Minibinder design against a Butyricicoccus YbjN domain-containing protein

The binder covers a patch of the target made of an exposed loop, a second loop beside it and a largely hydrophobic helix face near the C-terminus. The target is a YbjN domain-containing protein from Butyricicoccus, and the binder is a helical miniprotein of 93 residues.

Target sequence: MLSREKLEAYLEKEDIEYHLDEEDPDRILVVFQTKALSNVSLDITILNSRTVLFLSRLPLSVPPEHRAAVCEYITRVNYGVVLGGFEMNLDEGDVNYKIVGALGRENEIDREAFCRLLYLGNSMLDKYAPGILAILYGGKTAAEAYQSFTKSNN

Starting binder: MYAEIVEALIEEIEDEGDPEQAERARELRNELGLAFAGGIMAVFPQAVQNNPELQKDFEIVAEAFRTGDEDKAEEVRATMKRIIKKLVELRQQ

Computed backbone of the complex, before any changes:
């Protein structure tokens, strides 16, 4: 059964430090150091008895002049993504990887499934955030930044 | 592994008595980690093109990570620190 206490127990088995949000105890806050990033914030939110949200935040903000290109880049990336997806707050420049778990009537997520979702955002940010830098600092178009990940080149 | 190395090198810059440069590098720590993880040579072609020492330095680091040559670990870390200092300098232009 989906519960905050169950998810806390899973995090504790992974030896992961976490905090509960002061205003919403169903919102669990984790900070990861990934392979490439020092401080990826992950929010795990129980939205209701059948819905859990994993939101992984890129610790970089996209300046206004690059938001359109980054938006196109993540759109290109998302077309090939099976689980979750990138999103951007166009007004603030925040980029996130979002996963929504819709549970059946059993309202269950086992530890193995939880851990898969727990770490997926880290992997996706590590893999695709370099293309965002290519746009911000490298003078690349969204299409050029995306080409380094296309299967046709390999 | 790159994020961890970048944090350690920033602490070294601070300990060497340049706390302003260390703070500037800390503001860029995620960009630096992403650059070392394999994005820099594809991401900043003009920066490397305009700065031939930077291109050489990145090639040294990239080769060392590909081969895992422990005999060059001290040279690689010194090279990464040099890259960090240069990228911080270029960001302020």
């Amino acid at each position: 059964m989906l519960s905050r206490e169950k998810l806390e127990a899973y995090l504790e088995k992974e030896d992961i430090e976490y905090h509960l949000d002061e205003e919403d105890p169903d919102r669990i806050l984790v900070v990861f150091q990934t392979k490439a990033l020092s401080n990826v914030s992950l929010d795990i939110t129980i939205l209701n008895s059948r819905t859990v949200l994993f939101l992984s935040r890129l610790p970089l903000s996209v300046p206004p002049e690059h938001r359109a290109a980054v938006c196109e880049y993540i759109t290109r990336v998302n077309y090939g993504v099976v689980l979750g997806g990138f999103e951007m707050n166009l007004d603030e420049g925040d980029v996130n990887y979002k996963i929504v778990g819709a549970l059946g009537r059993e309202n269950e997520i086992d530890r193995e499934a939880f851990c898969r979702l727990l770490y997926l955002g880290n992997s996706m940010l590590d893999k695709y955030a370099p293309g965002i830098l290519a746009i911000l600092y490298g003078g690349k178009t969204a299409a050029e930044a995306y080409q380094s990940f296309t299967k046709s080149n390999n | 592994m790159y994020a961890e190395i970048v944090e350690a090198l920033i602490e070294e810059i601070e300990d060497e008595g340049d706390p302003e440069q260390a703070e500037r590098a800390r503001e860029l720590r995620n960009e630096l980690g992403l650059a070392f993880a394999g994005g820099i040579m594809a991401v900043f072609p003009q920066a490397v093109q305009n700065n031939p020492e930077l291109q050489k330095d990145f090639e040294i680091v990239a080769e060392a990570f590909r081969t895992g040559d422990e005999d060059k670990a001290e040279e690689v870390r010194a090279t990464m620190k040099r890259i960090i200092k240069k990228l911080v300098e270029l960001r302020q232009q």

Structures and outcomes are computed, not measured, so every verdict on binding is a prediction from a modelled interface. Each step mutates the template, the best design so far, and is compared with it. Mutated residues belong to the binder, and the partners they touch belong to the target.

Step 1. F44D/F65E/R77K changes loop residue Phe44, Phe65 in helix 4 and Arg77 in helix 5, none with a steady target contact. The set is predicted to boost binding greatly and becomes the template. Asp44 forms a backbone-to-backbone hydrogen bond with Tyr137, Glu65 makes a salt bridge with Lys35, and Lys77 stays clear. Binder Met41 now packs on Ser148, and binder Ala42 replaces Val43 against Leu133. A better-seated loop may explain the gain, though no mutation is tested alone.

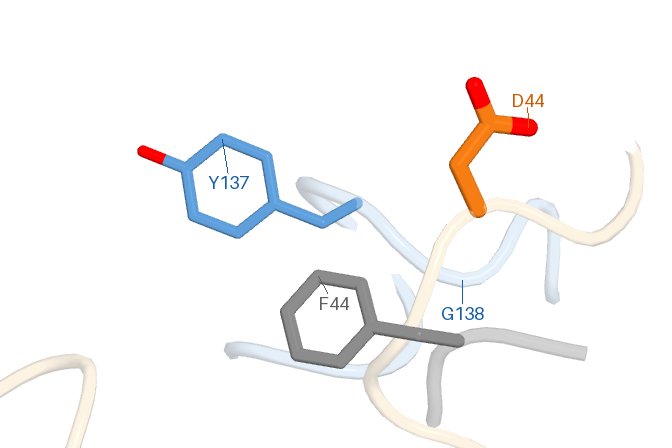
F44D near target Tyr137 and Gly138, with the old side chain gray, the new one orange and target residues blue. Each close-up shows one of several predicted models, with close polar atoms joined by dashes; the text counts only contacts that most of the models share.

Step 2. In Y2L/E31R/E65Q, Tyr2 of helix 1 starts out packed and backbone-bonded to Lys35, which also pairs with Glu65. Glu31 in helix 2 lies against Leu60, Leu133 and Tyr137, hydrogen-bonding to the tyrosine. The variant comes out far behind in the prediction. It has no reliable pose, but reversing the charge at 31 may disrupt the Tyr137 bond.

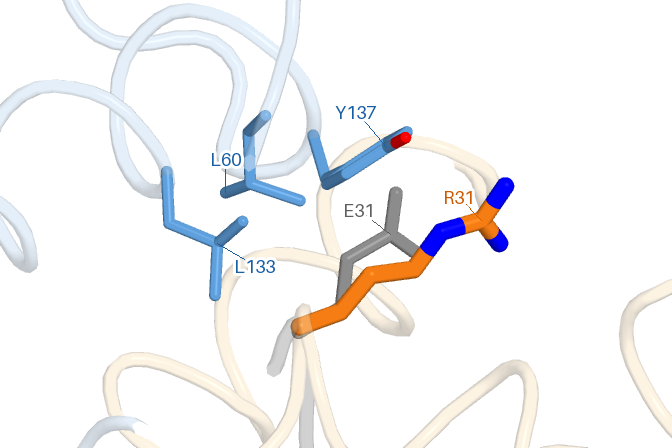
E31R overlaid on the earlier pose, with target Leu60, Leu133 and Tyr137.

Step 3. V6I/Q21L alters Val6 in helix 1 and Gln21 in helix 2, neither in steady contact with the target. The result is a predicted gain, and both mutations join the template. The new residues also stay off the target, while Lys35 loses its packing with binder Tyr2 and its salt bridge with binder Glu65. The contacts do not explain the gain.

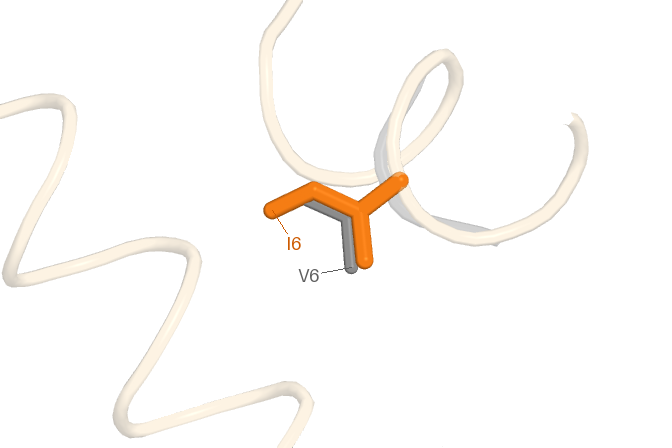
V6I, with no target residue close enough to draw.

Step 4. E4N/G33W/D44W replaces Glu4 (helix 1) and Gly33 (helix 2), which graze Gln33 and Ala36 respectively, and Asp44, backbone-bonded to Tyr137. A large predicted loss follows, and the template stays. The binder cannot be placed with confidence; tryptophan may be too bulky where glycine faced the target loop.

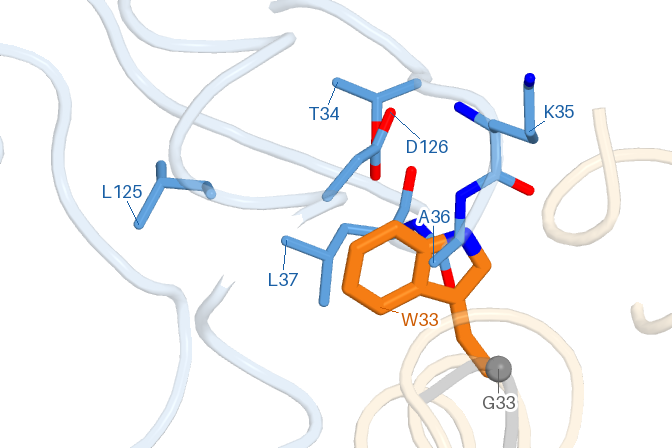
G33W overlaid on the earlier pose, with target Thr34 to Leu37, Leu125 and Asp126.

Step 5. R29H/L34V/G38L falls entirely in helix 2. Arg29 rests on Ser38, Leu34 nestles among Leu37, Ala129, Pro130 and Leu133, and Gly38 brushes Pro130 and Phe149. This combination is predicted to diminish binding sharply and is dropped. No dependable pose emerges. Valine may underfill the hydrophobic patch, while leucine at 38 may crowd it.

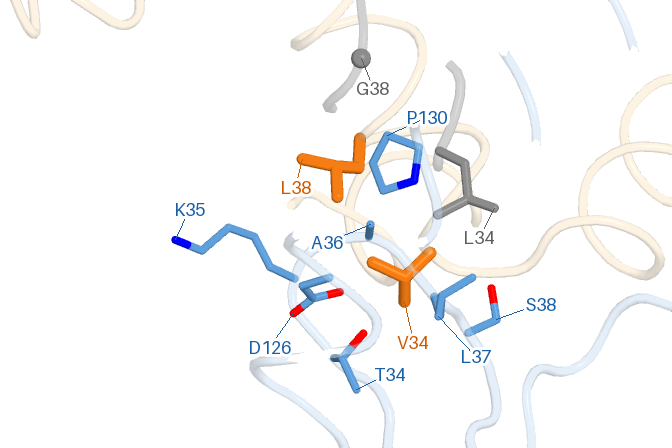
L34V and G38L overlaid on the earlier pose, with target Thr34 to Ser38, Asp126 and Pro130.

Step 6. Y2Q/R29L/A42L involves Tyr2, backbone-bonded to Lys35, Arg29 on Ser38, and loop residue Ala42 on Leu133. In the prediction it comes out far behind the template. With the pose uncertain, one guess is that leucine outgrows the space alanine occupies.

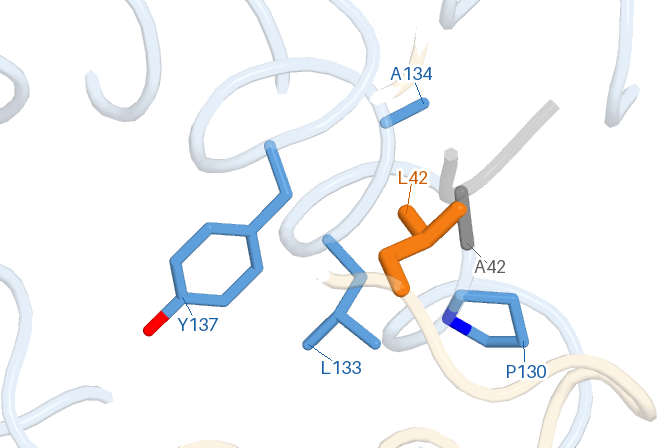
A42L overlaid on the earlier pose, with target Pro130, Leu133, Ala134 and Tyr137.

Step 7. M1T/Y2R/V43F changes N-terminal Met1, lightly touching Thr34 and Lys35, Tyr2 with its backbone bond to Lys35, and loop residue Val43, which skims Tyr137 and Gly138. The predicted loss is large, so none is kept. The model settles on no clear pose, and the contacts leave the cause open.

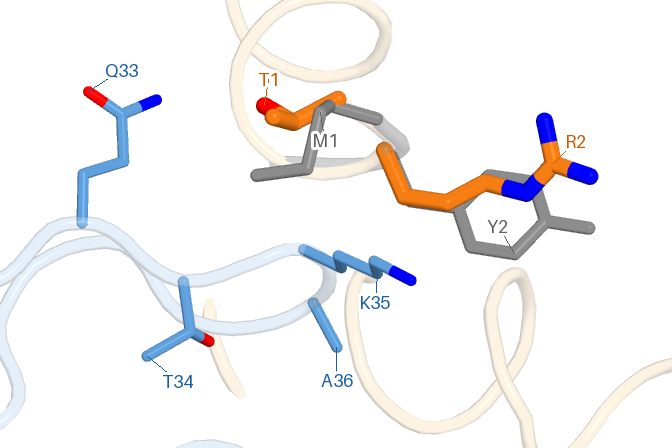
M1T and Y2R near target Gln33 to Ala36.

Step 8. N30D/A35F/A42M includes Asn30 of helix 2, which packs on Leu37, Pro59 and Leu60 and hydrogen-bonds to Asn39 and the Ser38 backbone. Ala35, in the same helix, grazes Leu133, and Ala42 packs on it. The trio is predicted to diminish binding greatly and is discarded. Phe35 covers Leu133 and Tyr137, while Met42 reaches Pro130, Leu133 and Ala134 and backbone-bonds to Gly138. The Glu65 salt bridge to target Lys35 returns. However, Asp30 loses Asn39 and Leu60, and binder Glu7 loses its bond to Ser38. Aspartate lacks asparagine's side-chain hydrogen-bond donor, and the added packing may not make up for the weaker polar network.

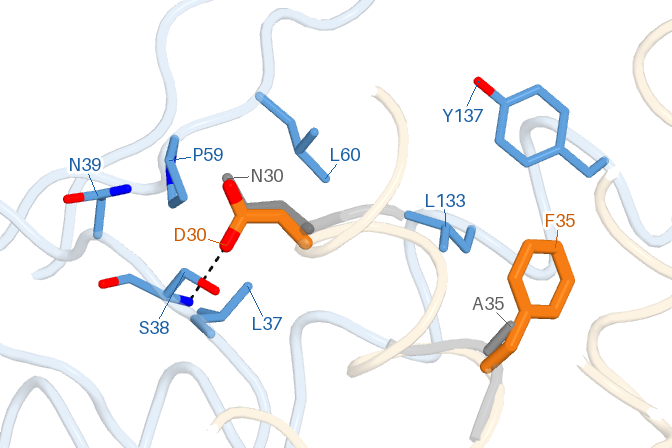
N30D and A35F with target Leu37 to Asn39, Pro59, Leu60, Leu133 and Tyr137.

Step 9. E4S/V43W swaps two marginal residues, Glu4 by Gln33 and Val43 by Tyr137 and Gly138. The pair comes out far behind in the prediction and is set aside. Its placement is unresolved, but as in step 7, an aromatic ring at 43 may be too large for the loop's fit.

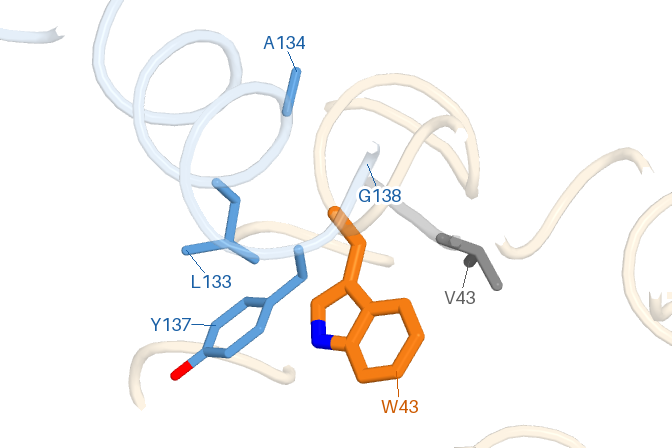
V43W overlaid on the earlier pose, with target Leu133, Ala134, Tyr137 and Gly138.

Step 10. M1L/Y2E/R91F changes Met1 and Tyr2, respectively grazing and backbone-bonded to Lys35, along with Arg91 in helix 5, which packs on Tyr137. A heavy predicted loss leaves the template in place. None of the new residues holds a steady contact. Binder Glu7 and Glu31 lose their hydrogen bonds to Ser38 and Tyr137, and binder Met41 leaves Lys140, suggesting that the whole binder shifts.

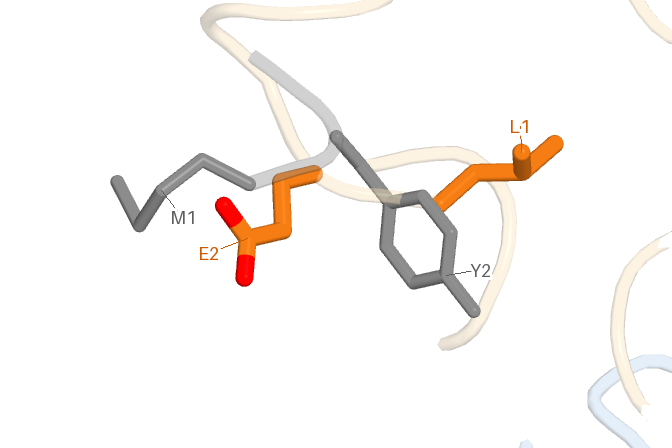
M1L and Y2E with the old binder overlaid on the new pose and no target residue close enough to draw.

Step 11. L34M/G38L/D44E revisits Leu34 in its hydrophobic patch, Gly38 beside Pro130, and Asp44, bonded to the Tyr137 backbone. These mutations are predicted to diminish binding severely and are not retained. No pose is trustworthy. The changes at 34 and 44 are fairly conservative, which casts suspicion on G38L without isolating it.

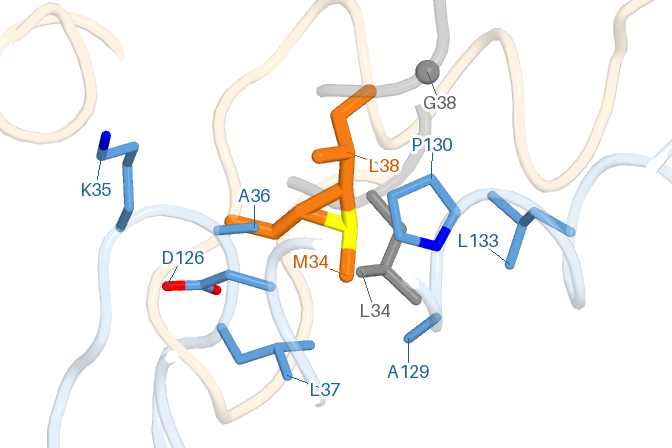
L34M and G38L overlaid on the earlier pose, with target Lys35 to Leu37, Asp126, Ala129, Pro130 and Leu133.

Step 12. E4D/A42Q shortens Glu4, barely in reach of Gln33, and lengthens Ala42, which sits on Leu133. The outcome is a large predicted loss, and the template stands. Asp4 gains a hydrogen bond to Gln33, but Gln42 moves to Ser148. Binder Val43 now packs on Pro130 and Leu133, and binder Pro45 replaces Met41 on Lys140. Asp44 loses its Tyr137 bond. The larger residue at 42 may push the loop out of register.

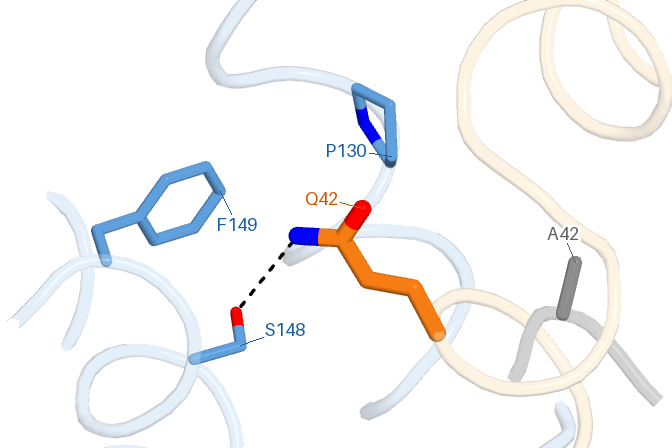
A42Q with the old binder overlaid on the new pose, near target Pro130, Ser148 and Phe149.

Step 13. E31D/E65R/R91K alters Glu31, packed on Leu60 and Tyr137 and hydrogen-bonded to the latter, Glu65, now without a steady contact, and Arg91, also on Tyr137. The variant comes out far behind in the prediction and is dropped. The pose is doubtful, but aspartate and lysine keep the original charges, hinting that reach and shape matter around Tyr137.

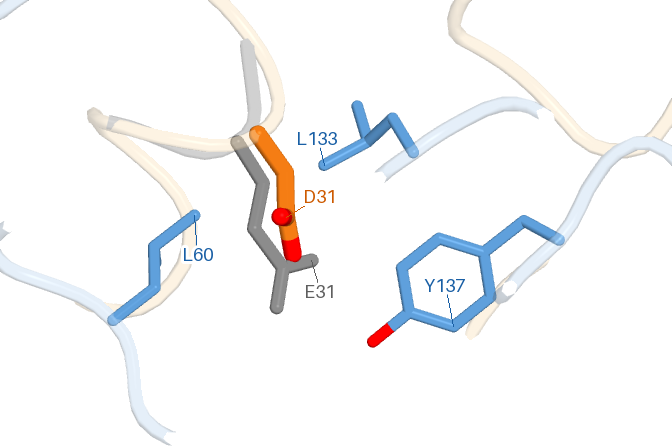
E31D overlaid on the earlier pose, with target Leu60, Leu133 and Tyr137.

Step 14. G38S/M41F replaces Gly38, just touching Pro130 and Phe149, and loop residue Met41, which lies on Lys140 and Ser148. The pair is predicted to diminish binding greatly and is not kept. The new serine packs on Pro130, Phe41 moves to Leu133 and Tyr137, and binder Ala37 meets Ala36. Giving up the methionine's contacts, or adding even a small side chain at 38, may unseat the loop.

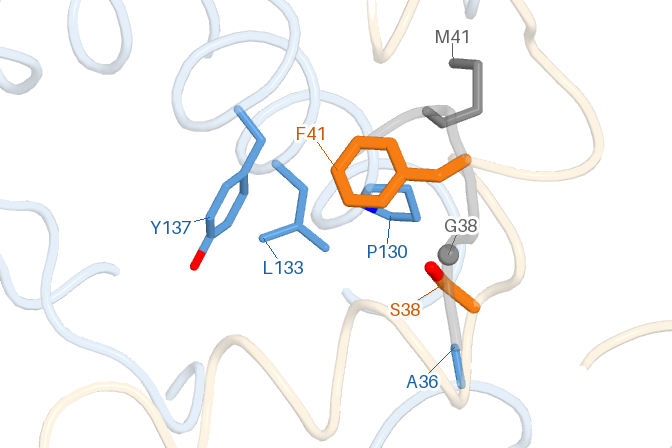
M41F and G38S with the old binder overlaid on the new pose, near target Ala36, Pro130, Leu133 and Tyr137.

Step 15. A3Y/N30A/G33F begins with Ala3 in helix 1, tucked against Gln33, Ala36 and Leu37 and backbone-bonded to Lys35. Asn30 bonds to Ser38 and Asn39, and Gly33 skims Ala36. The set brings a steep predicted loss and is discarded. No convincing pose appears. Alanine cannot make the side-chain bonds of Asn30, and two new rings probably crowd the target loop.

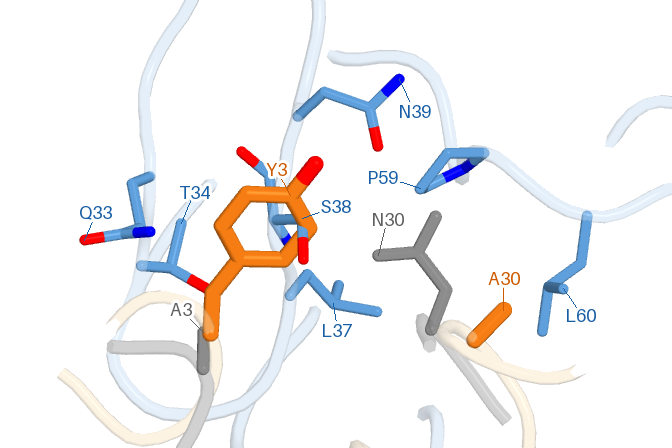
N30A and A3Y overlaid on the earlier pose, with target Gln33, Thr34, Leu37 to Asn39, Pro59 and Leu60.

Step 16. R29Y/A35M/D44F changes Arg29 on Ser38, Ala35 at the edge of Leu133, and Asp44, backbone-bonded to Tyr137. It comes out far behind in the prediction, so the template holds. The binder's position is uncertain. Restoring the original Phe44 may undo the loop arrangement from step 1, although the other mutations could be responsible.

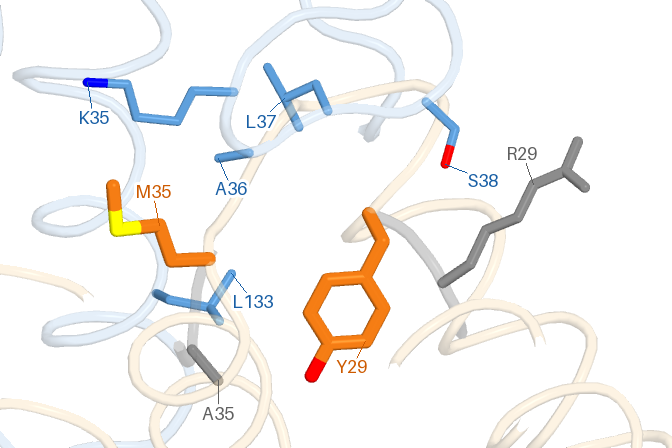
A35M and R29Y overlaid on the earlier pose, with target Lys35 to Ser38 and Leu133.

Step 17. N30M/L34R/G38I changes Asn30, bonded to Ser38 and Asn39, Leu34 between Leu37 and Leu133, and Gly38 by Pro130. The predicted loss is large, and the variant is dropped. It finds no secure pose, plausibly because it removes hydrogen bonds, puts charge into a hydrophobic patch and adds bulk at 38.

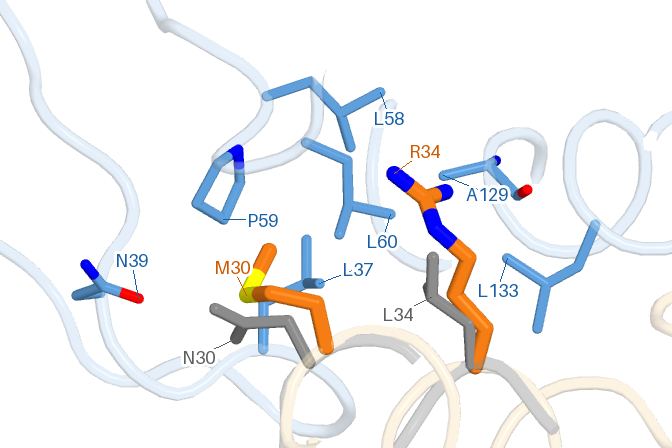
L34R and N30M overlaid on the earlier pose, with target Leu37, Asn39, Leu58 to Leu60, Ala129 and Leu133.

The best design overall comes from step 3 and carries V6I/Q21L/F44D/F65E/R77K. It comes out far ahead of the start in the prediction, with a confidently modelled interface.

Final binder: MYAEIIEALIEEIEDEGDPELAERARELRNELGLAFAGGIMAVDPQAVQNNPELQKDFEIVAEAERTGDEDKAEEVKATMKRIIKKLVELRQQ

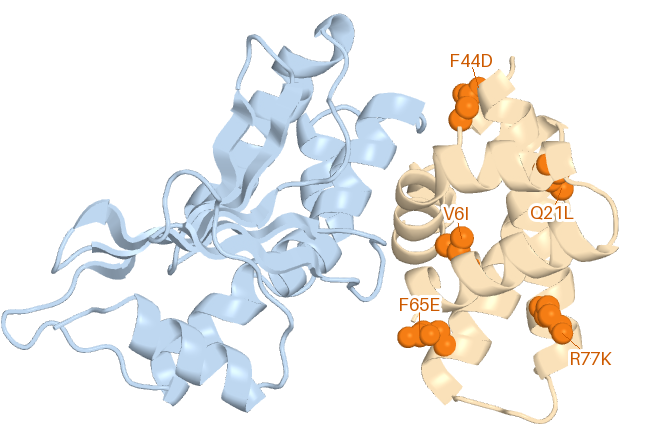
The final complex, with the target pale blue, the binder pale orange and side chains that differ from the start as orange spheres.

Since mutations always come in groups, the preferences at single positions are inferences. Along the target loop from Gln33 to Asn39, the predictions favor backbone bonds from binder Tyr2 and a small Ala3, a hydrogen bond from Glu7, packing from Arg29 and the neutral amide of Asn30. The target's hydrophobic patch at Leu37, Ala129, Pro130 and Leu133 suits binder Leu34. Target Tyr137 is held by the binder's long Glu31 and Arg91 side chains and its Asp44 backbone, with a flexible Met41 and a small Ala42 seating the loop nearby.

The predictions disfavor larger residues at binder positions 33, 35, 38, 42 and 43, and charge at 30 or 34. Extra contacts do not bring a predicted gain in variants that give up these existing bonds.